The target was the integrase arm-type DNA-binding domain-containing protein from Halomonas.

Target sequence: MSANNERRPLNQFNVRRLIDTEGWSEVWDTEVSGFHVRKTSKSASYRLSYRHPITHKRHTLTLGRADQIAFRDAKEAAAQTVSMLARQALSQQVEAVYNQCSATNQSS

Starting nanobody, numbered sequentially along the chain: QVQLVESGGGLVQPRGSLRLSCAASGFTFDDMSMSWYRQAPGKEREMVSTIDPDGDDTNYSDSVKGRFTISRDNAKNTVYLHMNSLKPEDTAVYYCNALPLFSGPWGQGTQVTVSS

The predicted pose of the binder on its target:
Amino acid sequence: MSANNERRPLNQFNVRRLIDTEGWSEVWDTEVSGFHVRKTSKSASYRLSYRHPITHKRHTLTLGRADQIAFRDAKEAAAQTVSMLARQALSQQVEAVYNQCSATNQSS
Amino acid sequence: QVQLVESGGGLVQPRGSLRLSCAASGFTFDDMSMSWYRQAPGKEREMVSTIDPDGDDTNYSDSVKGRFTISRDNAKNTVYLHMNSLKPEDTAVYYCNALPLFSGPWGQGTQVTVSS
């Protein structure tokens, strides 16, 4: 799984410069893991990529177009989503460990 | 004004099926991933399923994978959740939303109750 993507701390100013630059680009934020902007010749969108904690498959959520939502709102939504997904995954892992311990205790 | 209207919930027996719908307005629906969430009494709201703007990247929580199918119709600004093989554990109020709207507003949700 390799990506030829630039990484830097995103802010509203460097995203605006990216949008105004011609061509394709994808710049990944260094502060919120998986949060990035993807620019094509026609549009730019804020996105959040993450790996499913159980299946390990990579998924990408599109937060919206950069000309439709503010950078701050997109970054906050991305951070909240990462936090929620992490809590969901931890809860599932705790249940799985508990069930394994219970099954081991019962099998004797 | 952002509006999210969930419908299609009800009381069903175990192993039953339901189809939920969510009509959206007041935002750029076509450009955003949409998600279904659910909240059972006393629990945090959890993400159940997601779908990207084109409908190509779908994801499901482990508890519903294989039983639920998310889809969308961008011409109608509507997202759907087909729920099969329902279990008492699926009992919750179901909500749809886009990620930038996670802090609100939310719709009223639609209650799904699976008899035990």

All structures and binding changes described here were computed by a prediction model, and none was measured.

The T50L variant was predicted to leave the binder far less able to bind the target. In the starting design, Thr50 of CDR2 packed against Leu61 on a target strand, but with leucine the model found no reliable complex. Although leucine is a plausible partner for another leucine, this position may depend on threonine's compact shape or its hydroxyl.

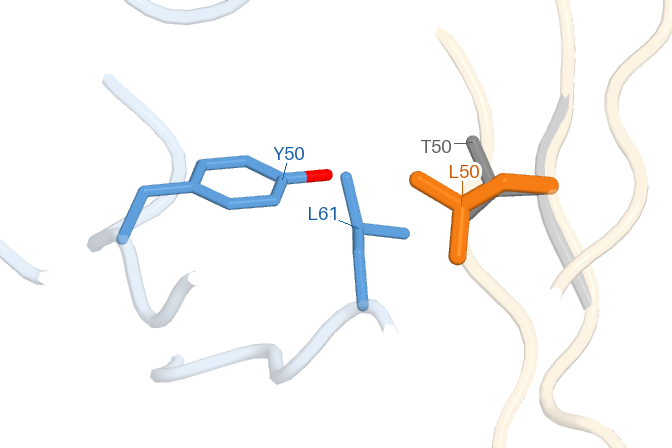
T50L overlaid on the earlier pose near target Tyr50 and Leu61, with the old side chain gray, the new one orange and target residues blue. These views use one predicted model apiece and draw its polar contacts as dashes; the text goes by what most predictions agree on, which may be fewer bonds.

For D31M/S33Y/N59Y, the predicted consequence was much worse binding, with no dependable pose. In CDR1, Asp31 had rested against target Arg65, while Ser33 packed on target Leu61 and Thr62 and hydrogen-bonded to the Thr62 backbone. In CDR2, Asn59 had hydrogen-bonded to target Tyr50 and His59. All three small polar residues became bulkier, and their effects could not be separated.

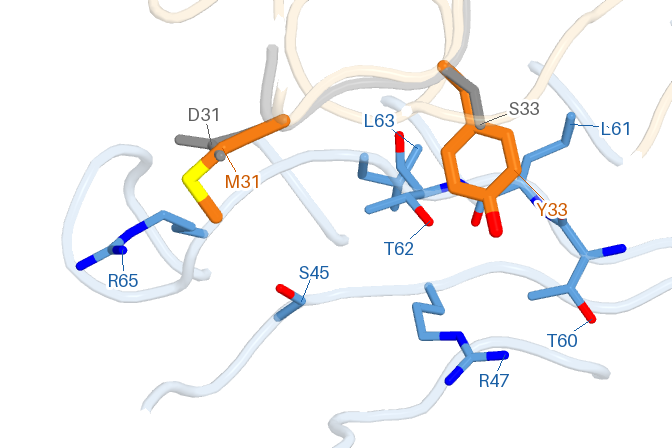
S33Y and D31M overlaid on the earlier pose near target Leu61, Thr62 and Arg65.

What S33G/L99P/F102Y did to modelled binding was weaken it greatly, leaving the binder's placement uncertain. Glycine removed the Ser33 side chain from beside the target strand. In CDR3, proline replaced a leucine that had touched target Leu61, Leu63 and Thr81, and tyrosine added a hydroxyl where Phe102 had met the helical target residue Met84. No single mutation could be held responsible.

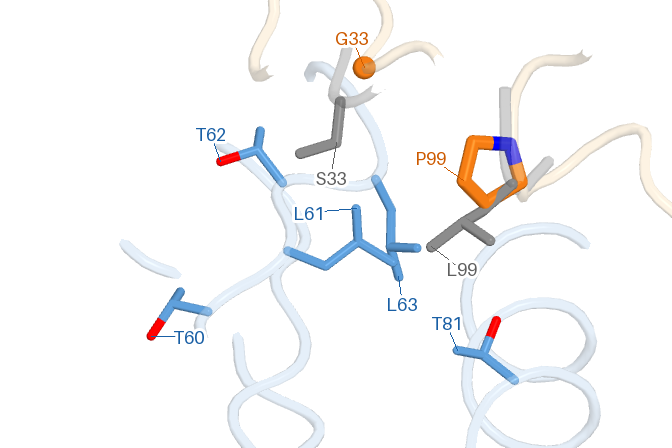
L99P and S33G near target Leu61, Thr62, Leu63 and Thr81.

On the prediction for S33D, binding would be far weaker, and no credible complex emerged. Ser33 had made two hydrogen bonds to the main chain of target Thr62, one through its own backbone and one through its hydroxyl. Aspartate is larger and normally cannot donate a side-chain hydrogen bond, so it probably suited this close approach poorly.

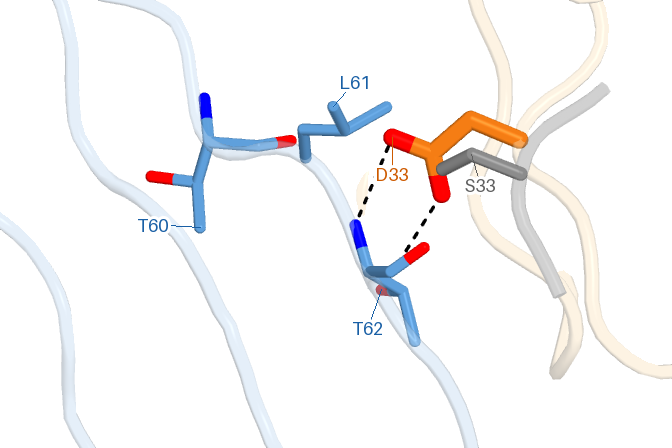
S33D beside target Thr60, Leu61 and Thr62.

The D31H/T50A/L99F variant was classified as strongly affinity-reducing by the model, which could not place it reliably. It removed the negative charge beside target Arg65, trimmed the side chain facing target Leu61, and put an aromatic ring where binder Leu99 had met Leu61, Leu63 and Thr81. Lost packing and added crowding were both possible explanations.

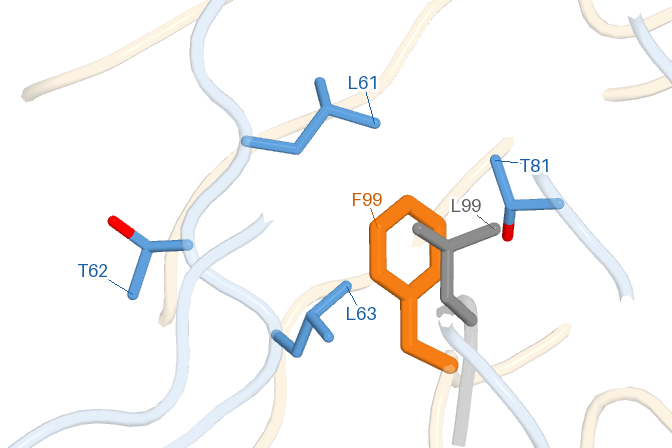
L99F near target Leu61, Leu63 and Thr81.

The T50I variant was expected to be much less able to bind than the current lead, still the starting design. The contact with target Leu61 gave way to an unresolved pose. Isoleucine keeps threonine's branching but replaces its hydroxyl with an ethyl group, so branching was evidently not enough. As with leucine, greater size or lost polarity may have mattered.

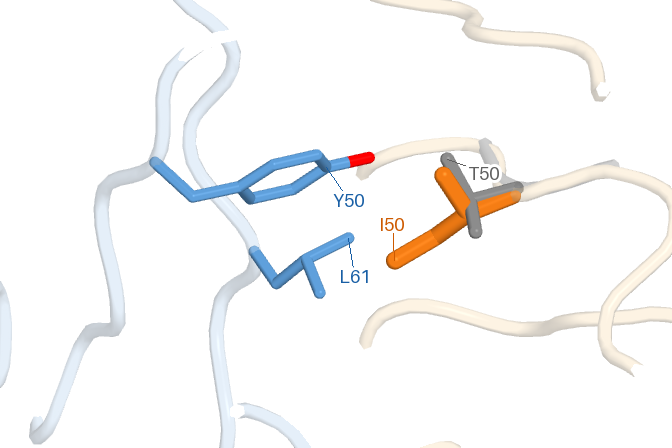
T50I overlaid on the earlier pose near target Tyr50 and Leu61.

With T28D/D31E/M32E, predicted binding worsened sharply and no stable arrangement was found. Binder Thr28 had packed on Gln68 in a target loop, Asp31 had contacted Arg65, and Met32 had only grazed target Thr62, Leu63, Gly64 and Ile69. More negative charge might seem to suit the arginine, but the mutations also put a carboxylate near a largely nonpolar patch, which may have been costly.

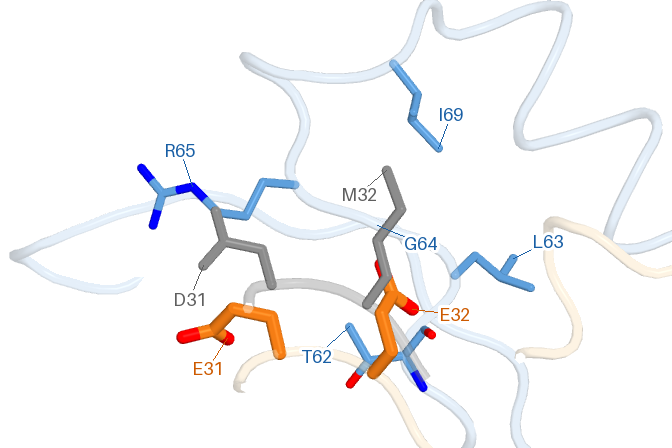
D31E and M32E near target Leu63, Gly64, Arg65 and Ile69.

The computed effect of D31L/M32L/T58E was to weaken binding greatly, with no trustworthy pose. Binder Met32 and Thr58 had made only marginal contacts, the latter with target His59, whereas Asp31 had packed against Arg65. Leucine at 31 gave up a potentially favorable charge pairing, although the other two mutations could also have contributed.

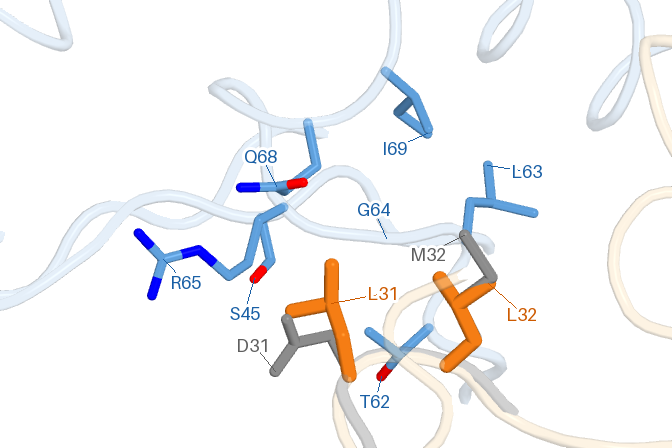
D31L and M32L overlaid on the earlier pose near target Leu63, Arg65 and Ile69.

According to the model, N59R would make binding far weaker. Binder Asn59 had hydrogen-bonded to target Tyr50 and His59 and packed on the histidine, whereas the arginine variant had no convincing bound position. A short amide can both donate and accept hydrogen bonds, and a long, positively charged donor probably could not reproduce that arrangement.

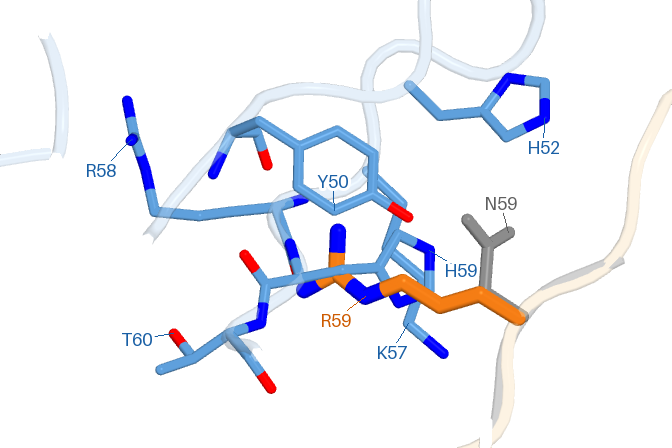
N59R overlaid on the earlier pose near target Tyr50, His52 and His59.

The predicted classification of D31L/T50I/T58S was strongly affinity-reducing, and its complex was poorly defined. The mutations altered the binder's contacts with target Arg65 and Leu61 and its light touch on His59. Because T50I had caused a large loss alone, the result said little about the other two.

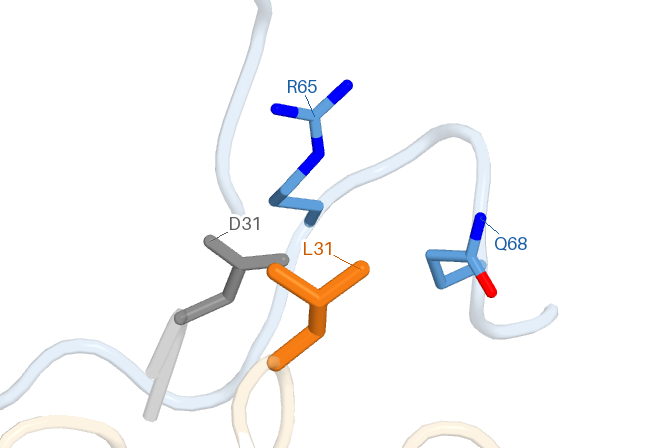
D31L near target Arg65 and Gln68.

The T28Y/S33Q/D57E variant was predicted to be far less able to engage the target and yielded no reliable pose. Besides enlarging the residues facing target Gln68 and Thr62, it lengthened Asp57 of CDR2, which had hydrogen-bonded to target His59 and the Thr60 backbone. Glutamate preserved the charge, but longer side chains at 33 or 57 may have misplaced their polar groups against the strand.

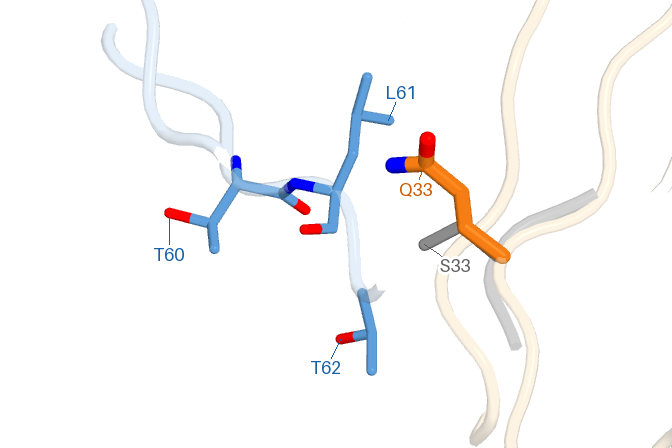
S33Q overlaid on the earlier pose beside target Thr60, Leu61 and Thr62.

For D31W/D57H/L99W, the modelled consequence was a steep decline in binding, without a well-defined complex. Two aspartates, one against target Arg65 and the other bonded to His59 and Thr60, were replaced by rings. Tryptophan also added considerable bulk where binder Leu99 had fitted against target Leu61, Leu63 and Thr81. Any of these changes might have disrupted the fit.

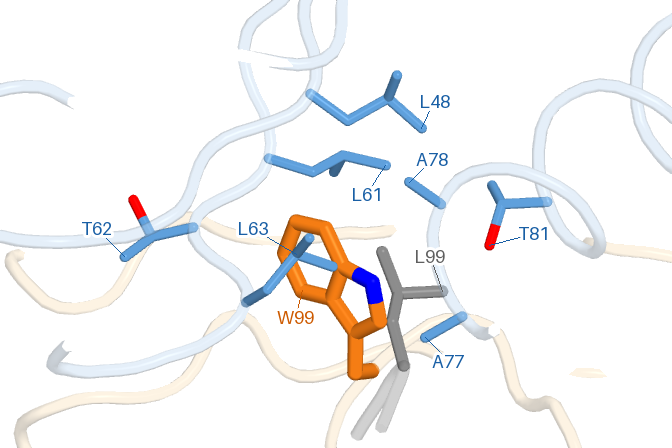
L99W overlaid on the earlier pose near target Leu61, Leu63, Ala77 and Thr81.

What D57H alone did to predicted binding was weaken it severely, and the binder again lacked a settled position. The compact carboxylate of Asp57 had reached both target His59 and the Thr60 backbone, a geometry that an imidazole ring probably could not match. This mutation could have been enough to explain the preceding result.

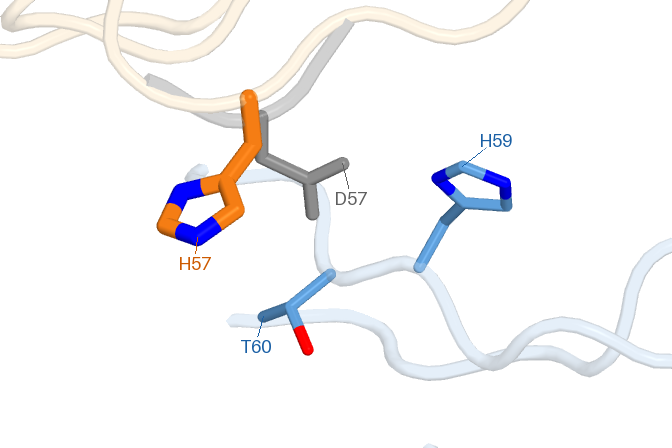
D57H overlaid on the earlier pose beside target His59 and Thr60.

On the prediction for M32Y/P100I/L101W, binding would be stronger. Where Met32 had only brushed the target, Tyr32 packed against Leu63 and Gly64. In CDR3, Pro100 had contacted target Leu63 and Ile69, while Ile100 kept Ile69 and reached the helix at Asp73 and Ala74. Neither leucine nor tryptophan at 101 made a persistent target contact.

Elsewhere, binder Asp62 gained packing against target Ile54, while binder Thr28 and Met47 lost their packing on target Gln68 and Met84, respectively. Fuller coverage of the nonpolar surface between strand and helix was a plausible reason for the gain, although no mutation was tested alone. This variant became the current lead, and all three mutations were carried forward.

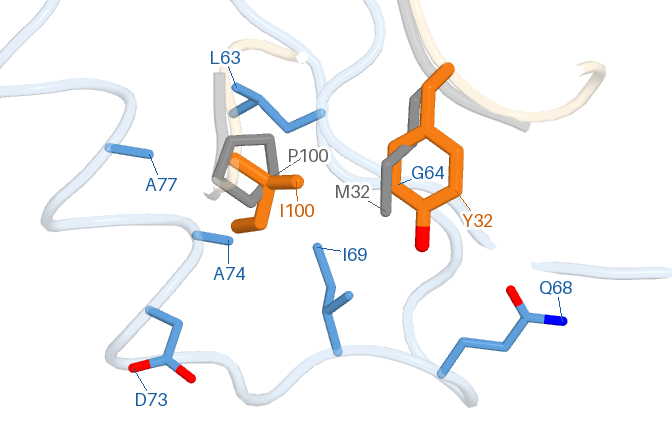
P100I and M32Y near target Leu63, Gly64, Ile69, Asp73 and Ala74.

Added to the current lead, L99P was classified by the model as affinity-enhancing. Leu99 had packed against target Leu61, Leu63 and Thr81, whereas Pro99 retained only Leu61. Neighboring Ile100 picked up Leu63 and lost Asp73, giving it a more hydrophobic set of partners. Proline may have restrained CDR3 in a shape that favored this packing, since its own reduced contacts did not explain the gain.

The mutation was kept in the current lead. Its earlier appearance in S33G/L99P/F102Y suggested that the accompanying mutations, or the different sequence background, accounted for that loss.

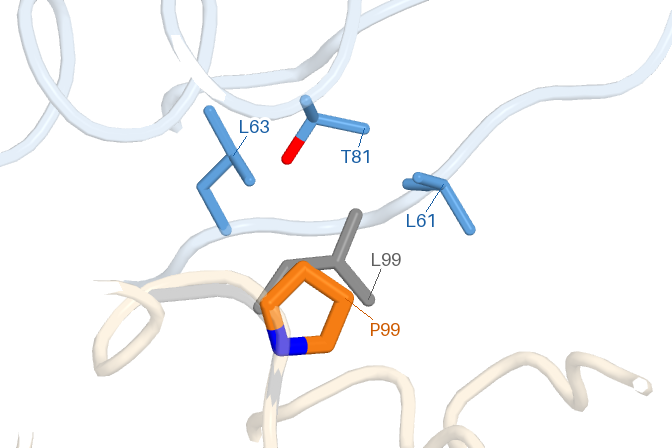
L99P near target Leu61, Leu63 and Thr81.

The S33W variant was expected to leave the binder far less able to bind than the current lead. Ser33 had still packed on target Leu61 and Thr62 and bonded to the Thr62 backbone, but tryptophan gave no dependable complex. Its large ring system probably prevented the two backbones from approaching each other.

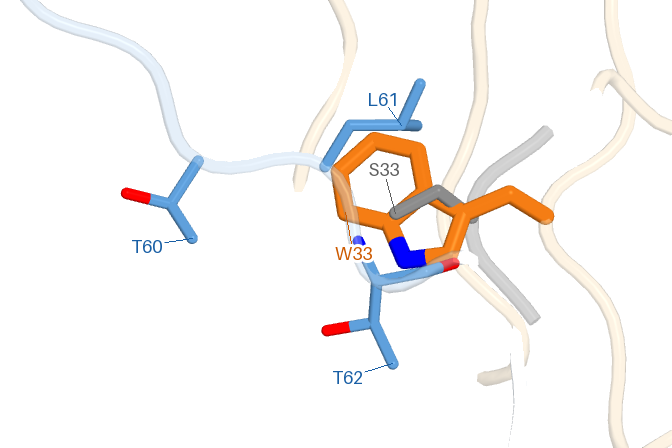
S33W beside target Thr60, Leu61 and Thr62.

With S33F, computed binding also worsened greatly, and the pose was uncertain. Phenylalanine might have offered target Leu61 a hydrophobic partner, but it added bulk and removed the hydroxyl that had bonded to Thr62. Every replacement tried here, from glycine to tryptophan, occurred in a much poorer variant, consistent with a need for both small size and a hydroxyl.

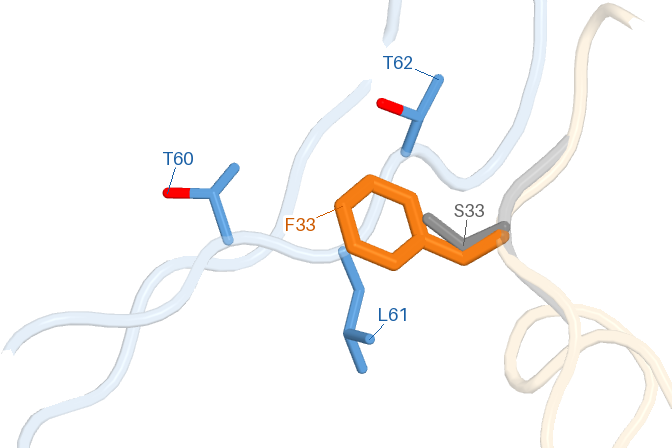
S33F overlaid on the earlier pose beside target Thr60, Leu61 and Thr62.

What D30S did to predicted binding was leave it about as it was. Neither aspartate nor serine at this CDR1 position made a lasting contact with the target, which probably explained why the charge was dispensable. The mutation was not carried forward.

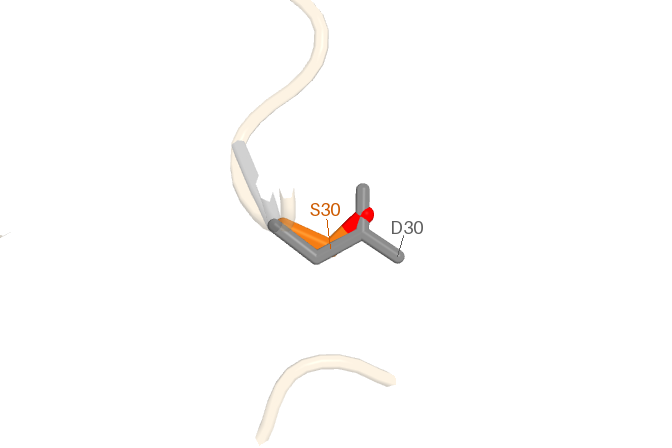
D30S, with no target residue close enough to be drawn.

The best design overall carried M32Y/L99P/P100I/L101W and was predicted to bind far better than the starting nanobody, with a confidently modelled interface.

Final sequence: QVQLVESGGGLVQPRGSLRLSCAASGFTFDDYSMSWYRQAPGKEREMVSTIDPDGDDTNYSDSVKGRFTISRDNAKNTVYLHMNSLKPEDTAVYYCNAPIWFSGPWGQGTQVTVSS

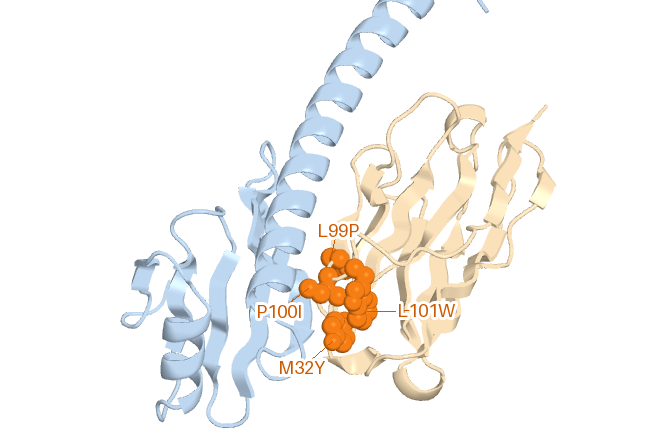
The whole final complex, with the target pale blue, the binder pale orange and side chains that differ from the start shown as orange spheres.

Along the target strand from His59 to Thr62, the predictions favored short polar binder residues: Ser33 bonded to the Thr62 backbone, Thr50 against Leu61, Asp57 bonded to His59 and Thr60, and Asn59 bonded to Tyr50 and His59. Single substitutions at each of these four positions caused large predicted losses. Asp31 stayed against target Arg65, although its importance was never tested in isolation.

Around target Leu61, Leu63, Gly64, Ile69 and Ala74, the predictions favored aromatic and nonpolar packing, supplied by Tyr32, a compact Pro99 and a branched Ile100. Trp101 accompanied these changes without an evident interface role.

The rest of the final interface was also never probed by single mutations. On the helical surface of the target, binder Tyr37, Met47 and Phe102 covered Met84, Glu44 formed a salt bridge with Arg87, Glu46 and the Met47 backbone met Gln88, and Ser103 hydrogen-bonded to Gln80. Binder Asp62 added a hydrogen bond to target His52.

The changes most clearly disfavored were bulk or negative charge at binder position 33, larger hydrophobic residues at 50, histidine at 57 and arginine at 59. Aromatic residues at 99 and glutamate at 32 were also suspect, but appeared only in combinations. Overall, the predictions favored preserving the close polar fit along the strand while improving packing on the adjacent nonpolar patch.